# Fitting a minibinder to an Actinomycetota cyclase

The site on this Actinomycetota cyclase is built from helices, strands and loops, with oily side chains lying near charged ones. The chemical problem is to cover such a mixed surface while paying for the water that every buried polar group gives up. All structures and binding effects described here are computed, not measured.

Target sequence: MTVFTARTSAEAVVAAPRQAIWDALTDPDTLASLTPFLKRITPEGDSHWRWEMTGLDVLPIEVAPVFTEKMEFVELERIDFHHDPPAGRTERTAVTGWYVLKEVEGGTHLATSLEIALDLPLPKLSSKVVTTAMRGVIDQMGDRFSRNLLDHLGIDPKA

Starting binder, a 64-residue chain with four helices: GNEDLEELEEFLKSPPFKEILEELIDRYPNKDISYDDIKEVFRDHGVDDEKYIELVVILFIAFI

The predicted pose of the binder on its target:
């Protein structure tokens, strides 16, 4: 088993007030619906959210990644999250990241940073290939998330 | 060899791979994906080499 890590970040000015963006990012059902490859997010108490990713159905086995994140909120300003699984449970996906919202001319400056770590049965020799694939998938998910968020907010991406 | 790894890395940065990811998101944004679904999308974008498909499948499986 080898741990492979990839990081991504993005920022943009969104033509919407912080409250509208905040509501989308802090509602588990809304956030899950905007995020590609994500089935559901389930709050489990003590600010822990269980994230369930789209599974891969490879007969006879069905597999869906699950990871538990400790969520920390500073209202309308910042969301932080880090991996914190229940005692005795092994989760092979770990995400650490944040969102920052700032009121600016024209709307809200939204910034995000993510670090994803995957524990895979692959040799360290494949690190460049694996992390390139991870970044490609994560970046494409981020691009689609951005479009989904703008659509949710009723914003024309060409405005 | 090392050339195989370089070839895979170049594919992963290429427009066909980006188009494949976009199609997978379009078809299966919030639902499970089968191996046959992945193979179909790869073929629709002109990629029929099993090594590229298997790499992507391994990454999806290993999220467990």
């Amino acid at each position: 088993m080898t741990v492979f890590t990839a990081r991504t970040s993005a920022e943009a000015v969104v033509a919407a007030p912080r409250q509208a963006i905040w509501d989308a990012l802090t509602d588990p059902d809304t956030l899950a619906s905007l995020t590609p490859f994500l089935k559901r997010i389930t709050p489990e108490g003590d600010s822990h959210w269980r994230w369930e990713m789209t599974g891969l159905d490879v007969l006879p086995i069905e597999v869906a990644p699950v990871f538990t994140e400790k969520m920390e909120f500073v209202e309308l300003e910042r969301i932080d999250f880090h991996h914190d699984p229940p005692a005795g449970r092994t989760e092979r996906t770990a995400v650490t990241g944040w969102y920052v919202l700032k009121e600016v001319e024209g709307g809200t400056h939204l910034a995000t940073s993510l670090e994803i770590a995957l524990d895979l049965p692959l040799p360290k020799l494949s690190s460049k290939v694996v992390t390139t694939a991870m970044r490609g998938v994560i970046d494409q998910m981020g691009d689609r998330f951005s479009r989904n968020l703008l659509d949710h907010l009723g914003i024309d991406p060409k405005a | 060899g090392n050339e195989d790894l370089e070839e895979l890395e170049e594919f992963l940065k290429s427009p066909p791979f980006k188009e494949i990811l976009e199609e997978l998101i379009d078809r299966y944004p919030n639902k499970d994906i089968s191996y046959d679904d992945i193979k179909e999308v790869f073929r629709d974008h002109g990629v029929d080499d099993e090594k590229y498909i298997e790499l992507v499948v391994i990454l999806f499986i290993a999220f467990i």

Each variant is built on the best design so far, called the current lead, and compared with it. Changes are always to the binder.

## The central loop and helix 4

Asp32 to Lys, in the loop after helix 2, appears highly favorable to predicted binding and gives a new lead. Asp32 forms a salt bridge with target Lys39 and a hydrogen bond to the Gly55 backbone, but sits near the like-charged Glu62. Lys32 instead bonds to the target's Thr54 backbone and lies against Asp57 and Glu62. Matching these acidic neighbors probably outweighs the lost salt bridge.

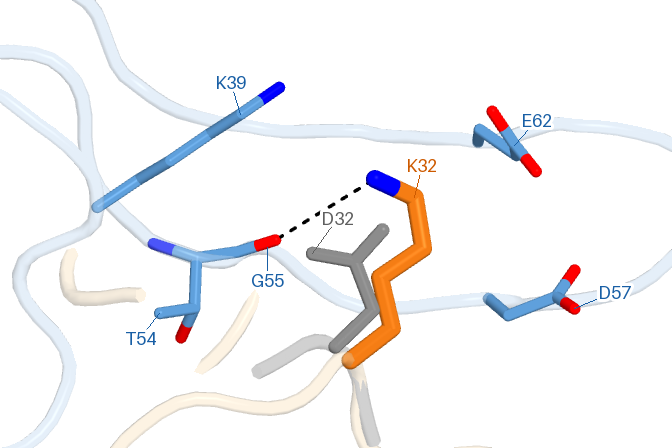
Asp32 to Lys near target Lys39, Thr54, Asp57 and Glu62, with the old side chain gray, the new one orange and target residues blue. Each close-up shows one of several predicted models, with close polar atoms joined by dashes; a bond that most other predictions lack is treated as absent in the text.

The Phe63 to His variant, in helix 4, is predicted to perform far worse than the current lead. Phe63 nestles among target Ile116, Leu118, Met134, Val137 and Ile138, whereas with histidine no reliable complex emerges. This oily pocket presumably offers no partners for the polar ring nitrogens.

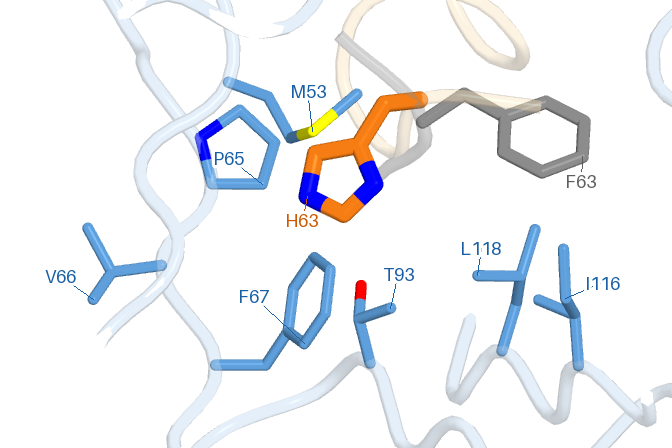
Phe63 to His near target Pro65, Ile116 and Leu118.

With Ile61 to Arg, also in helix 4, the modelled interface is likely better than the current lead's, and the change is kept. Isoleucine only grazes target Leu56, Val63 and Pro65. Arginine hydrogen-bonds to the backbone of target Val58, Leu59 and Pro60 and rests against Glu62. Its long reach and multiple donors seem well suited to the loop's carbonyls.

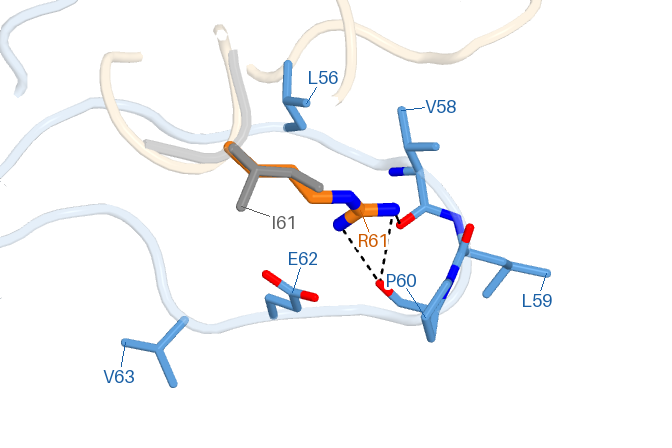
Ile61 to Arg beside target Val58, Leu59, Pro60 and Glu62.

Ile58 to Leu with Phe63 to Ser, according to the prediction, binds worse than the current lead. Leu58 retains target Leu122 but loses Pro121. Ser63 touches only target Leu118, giving up Ile116, Val137 and Ile138. An underfilled pocket is a plausible cause, although the two changes are not separated.

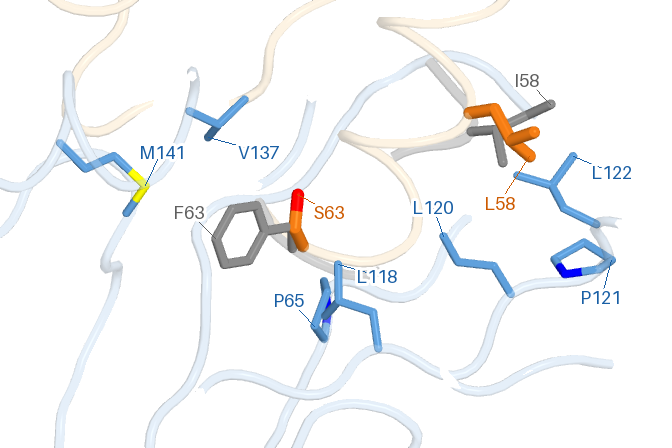
Ile58 to Leu and Phe63 to Ser near target Leu118, Pro121, Leu122 and Val137.

## Helices 3 and 2

Phe42 to Ser, in helix 3, seems unfavorable to predicted binding. Neither residue has a lasting target contact, yet binder Lys32, Ile58 and Phe60 lose interactions while others appear. The phenylalanine may support the binder's own fold and so position the interface indirectly.

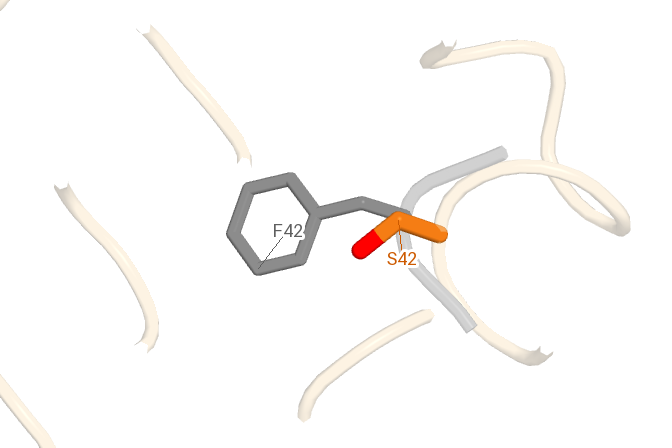
Phe42 to Ser, with no target residue near enough to draw.

The Lys18 to Arg variant is expected to perform on par with the current lead, which stays. In helix 2, lysine merely brushes target Gln140, and arginine brushes Asp139 and Gln140. Keeping the same charge at so peripheral a position probably alters little.

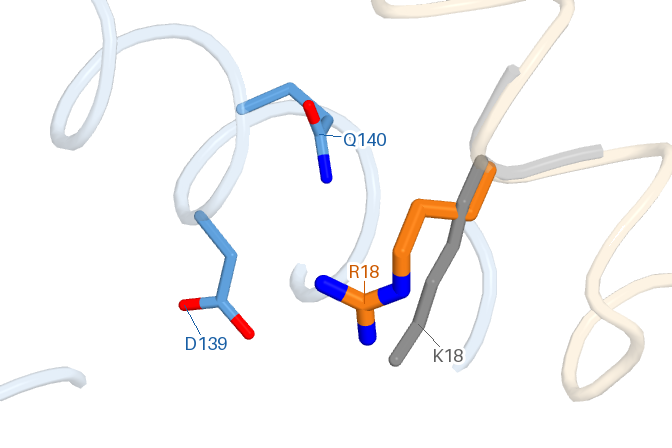
Lys18 to Arg beside target Asp139 and Gln140.

For Leu21 to Asn, one turn along, the modelled interface is likely far worse than the current lead's. Leucine lies against target Gly136, Val137 and Gln140, while asparagine yields no dependable placement. Glycine leaves a hollow on a helix that a nonpolar side chain can cover, and an amide probably pays too much to shed its water there.

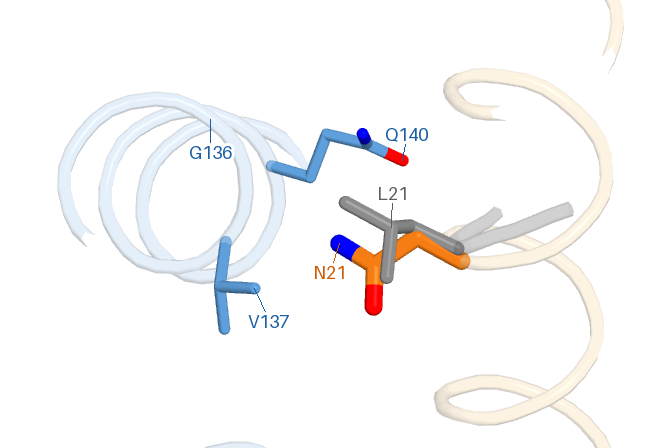
Leu21 to Asn against target Gly136, Val137 and Gln140.

## Helices 4 and 2

The variant pairing Leu59 to Val with Phe63 to Leu is predicted to bind better than the current lead and replaces it. Val59 keeps target Met134 but lets go of Ala133. Leu63 preserves phenylalanine's contacts with target Ile116, Leu118, Val137 and Ile138, so the pocket apparently needs no aromatic ring. Slimmer hydrophobic residues may seat helix 4 more comfortably, but neither change can claim the credit alone.

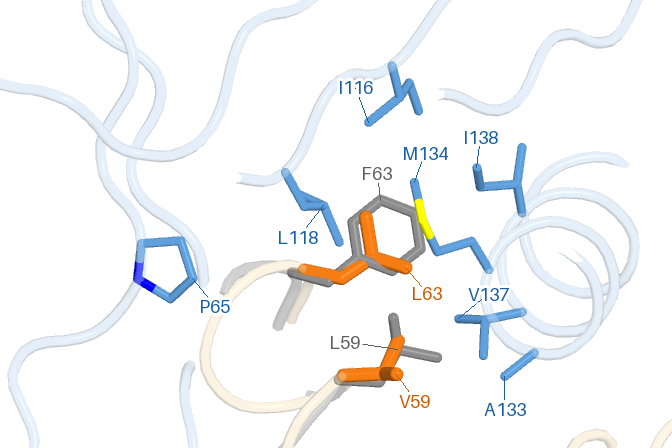
Leu59 to Val and Phe63 to Leu among target Ile116, Leu118, Met134, Val137 and Ile138.

Glu22 to Ser with Ile25 to Phe, both in helix 2, seems inconsequential for predicted binding and is not kept. Position 22 trades a hydrogen bond to target Gln140 for bonds to Arg144. Phe25 meets the same target residues as isoleucine: Pro36, Phe37, Gln140, Met141 and Arg144. The contacts look more rearranged than enriched.

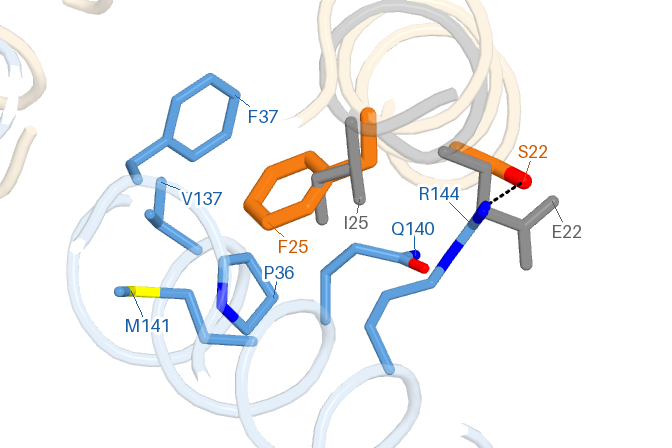
Glu22 to Ser and Ile25 to Phe near target Pro36, Phe37, Gln140 and Arg144.

## The central loop and neighboring helices

In the model, the Ser34 to Thr variant performs much like the current lead, which is retained. This loop serine skims target Asp57 and Val58, while threonine settles against Asp57. One extra methyl group probably buries too little to matter.

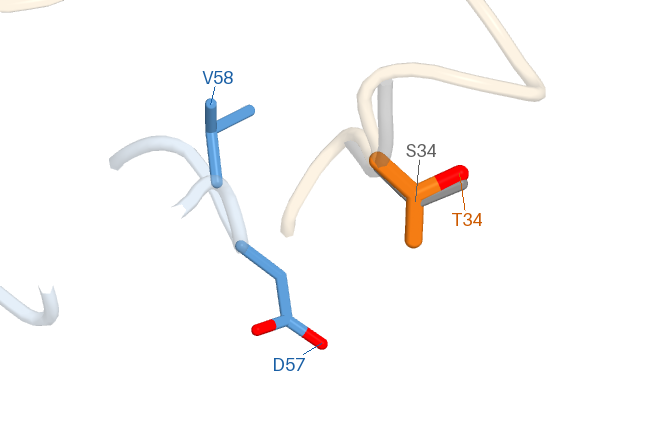
Ser34 to Thr beside target Asp57 and Val58.

With Ile25 to Phe and Pro29 to Asp, the computed interface is likely equal to the current lead's, and neither change is adopted. Phe25 again keeps isoleucine's partners. Asp29 only grazes target Pro36 and Phe37, losing proline's backbone hydrogen bond to Phe37, but binder Asn30 gains a bond to that backbone, which may compensate.

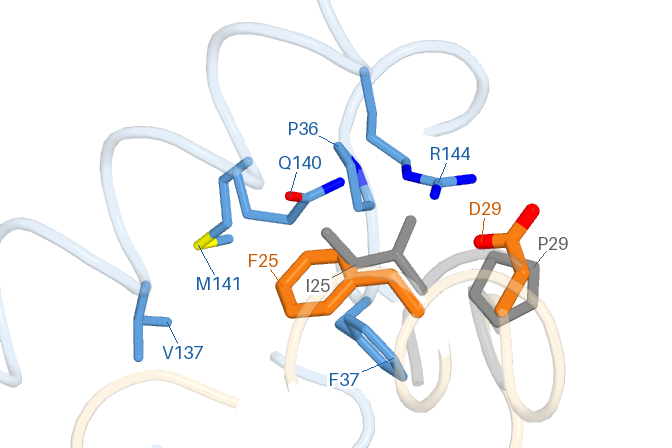
Ile25 to Phe and Pro29 to Asp near target Pro36, Phe37 and Arg144.

Val59 to Lys, by prediction, binds far worse than the current lead. Valine rests on target Met134, and lysine leaves no credible bound arrangement. The likely problem is a charge pushed into nonpolar surroundings with nothing to neutralize it.

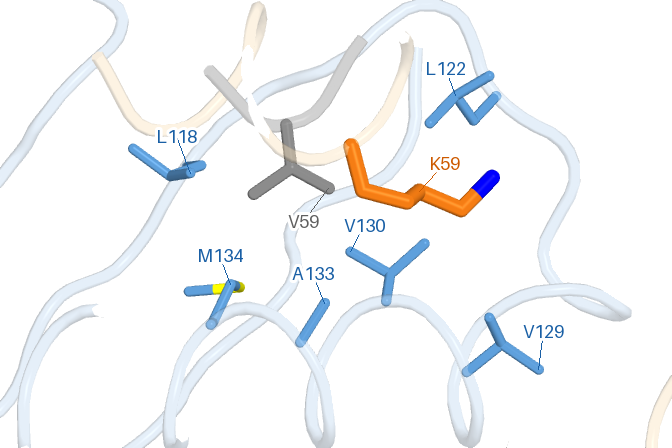
Val59 to Lys near target Leu118, Val130, Ala133 and Met134.

Asp26 to Arg together with Leu63 to Arg appears highly unfavorable to predicted binding. No trustworthy complex is obtained. Asp26, in helix 2, forms a salt bridge with target Arg144, which a second arginine would repel, and Arg63 would bring charge into the oily pocket. Either could be responsible.

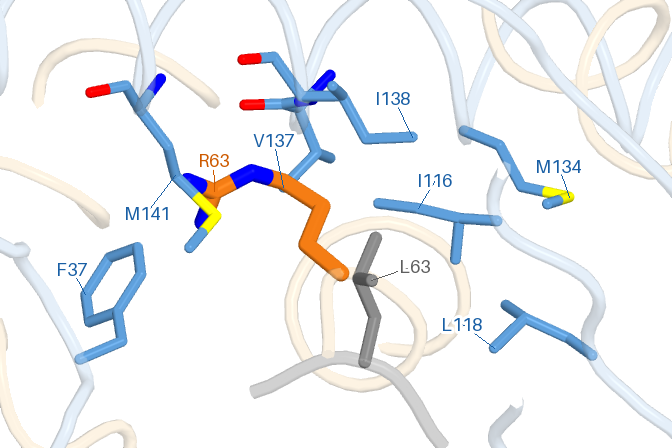
Leu63 to Arg, laid onto the earlier design's pose, among target Ile116, Leu118, Val137 and Ile138.

The variant with Glu19 to Arg and Ile33 to Pro is expected to match the current lead, so the lead stands. Position 19 has no persistent target contact either way. Pro33 swaps packing on target Phe37 for Leu56 and keeps the backbone bond to Asp57. The bond to target Gly55 disappears, consistent with proline's missing amide hydrogen, but a new one between binder Ile64 and target Thr54 may offset it.

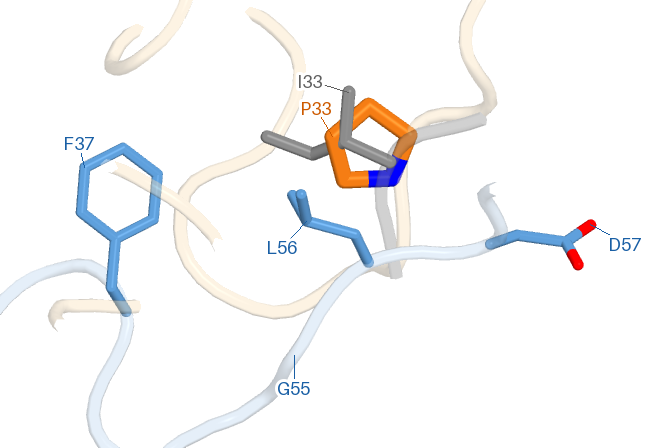
Ile33 to Pro beside target Phe37, Gly55, Leu56 and Asp57.

For Pro29 to Val, the predicted interface is likely far worse than the current lead's. Valine leans on target Pro36 and loses the backbone bond to Phe37, while binder Ile25 and Lys32 also lose contacts. The Asp29 variant loses that same bond without penalty, albeit alongside Phe25, so the bond alone is no explanation. Valine's branched shape may distort the loop.

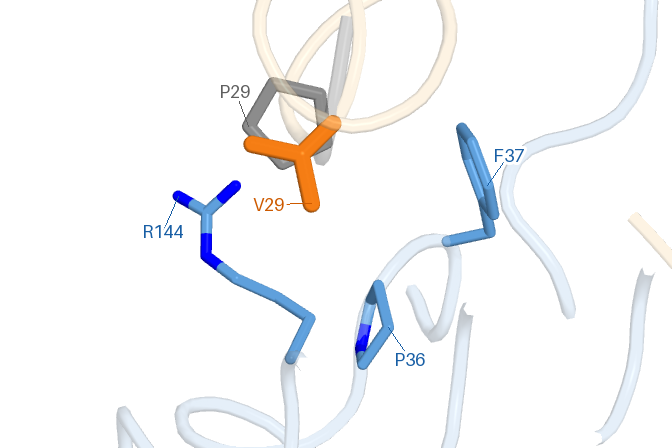
Pro29 to Val near target Pro36, Phe37 and Arg144.

## Helices 1 and 2 and an outlying loop

Leu12 to Val with Ile25 to Phe is computed to bind better than the current lead, and both changes carry forward. In helix 1, Val12 keeps leucine's contacts with target Val129, Thr132 and Ala133. Phe25 now also reaches target Val137, and binder Phe17 meets Ala133. The smaller valine may let the helices settle closer. Phe25 brings no net gain in its earlier pairings, but neither change is tested alone.

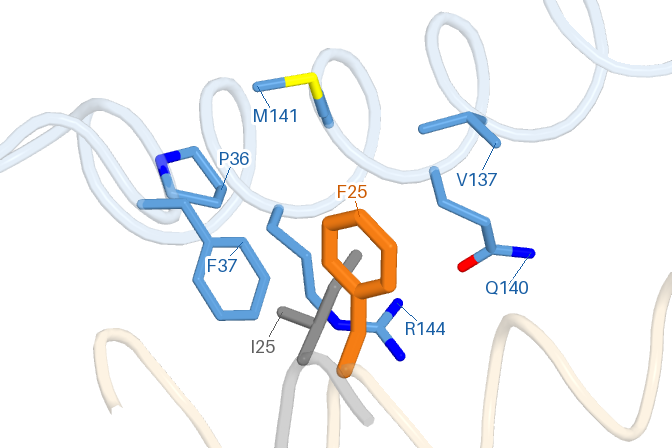
Ile25 to Phe among target Pro36, Phe37, Val137, Met141 and Arg144.

Asp49 to Asn seems inconsequential for predicted binding and is left out. Neither side chain at this loop position holds a target contact, so its charge probably matters little. Binder Arg61 loses some contacts, with no evident cost.

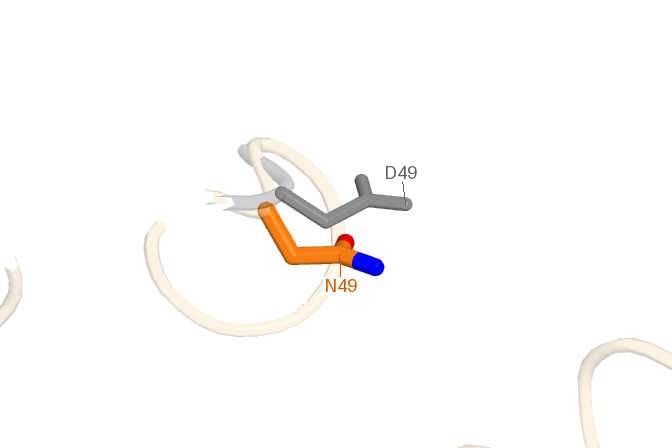
Asp49 to Asn, with no target residue within drawing range.

## The whole interface

The best design carries Val12, Phe25, Lys32, Val59, Arg61 and Leu63. Its modelled interface is confident, and it is predicted to bind far better than the starting binder.

Final sequence: GNEDLEELEEFVKSPPFKEILEELFDRYPNKKISYDDIKEVFRDHGVDDEKYIELVVIVFRALI

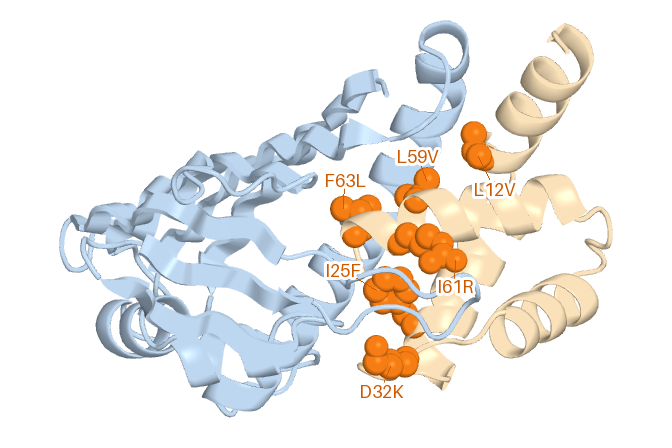
The final complex, with the target pale blue, the binder pale orange and side chains that differ from the start as orange spheres.

The predictions favor nonpolar side chains along the target helix running through Val129, Ala133 and Val137 and in the pocket beside Leu118. On the binder, that means leucine at 21, compact hydrophobic residues at 12, 59 and 63, and phenylalanine or isoleucine at 25, against target Pro36 and Phe37. Facing the target's acidic Thr54 to Glu62 loop, they favor long, positive hydrogen-bond donors: lysine at 32 and arginine at 61. Binder Asp26 is a sensible partner for target Arg144, though its contribution is never isolated.

They argue against polar or charged residues at binder positions 21, 59 and 63, an acid at 32, and valine in place of Pro29. They also favor keeping binder Phe42, which seems to matter without any steady contact with the target.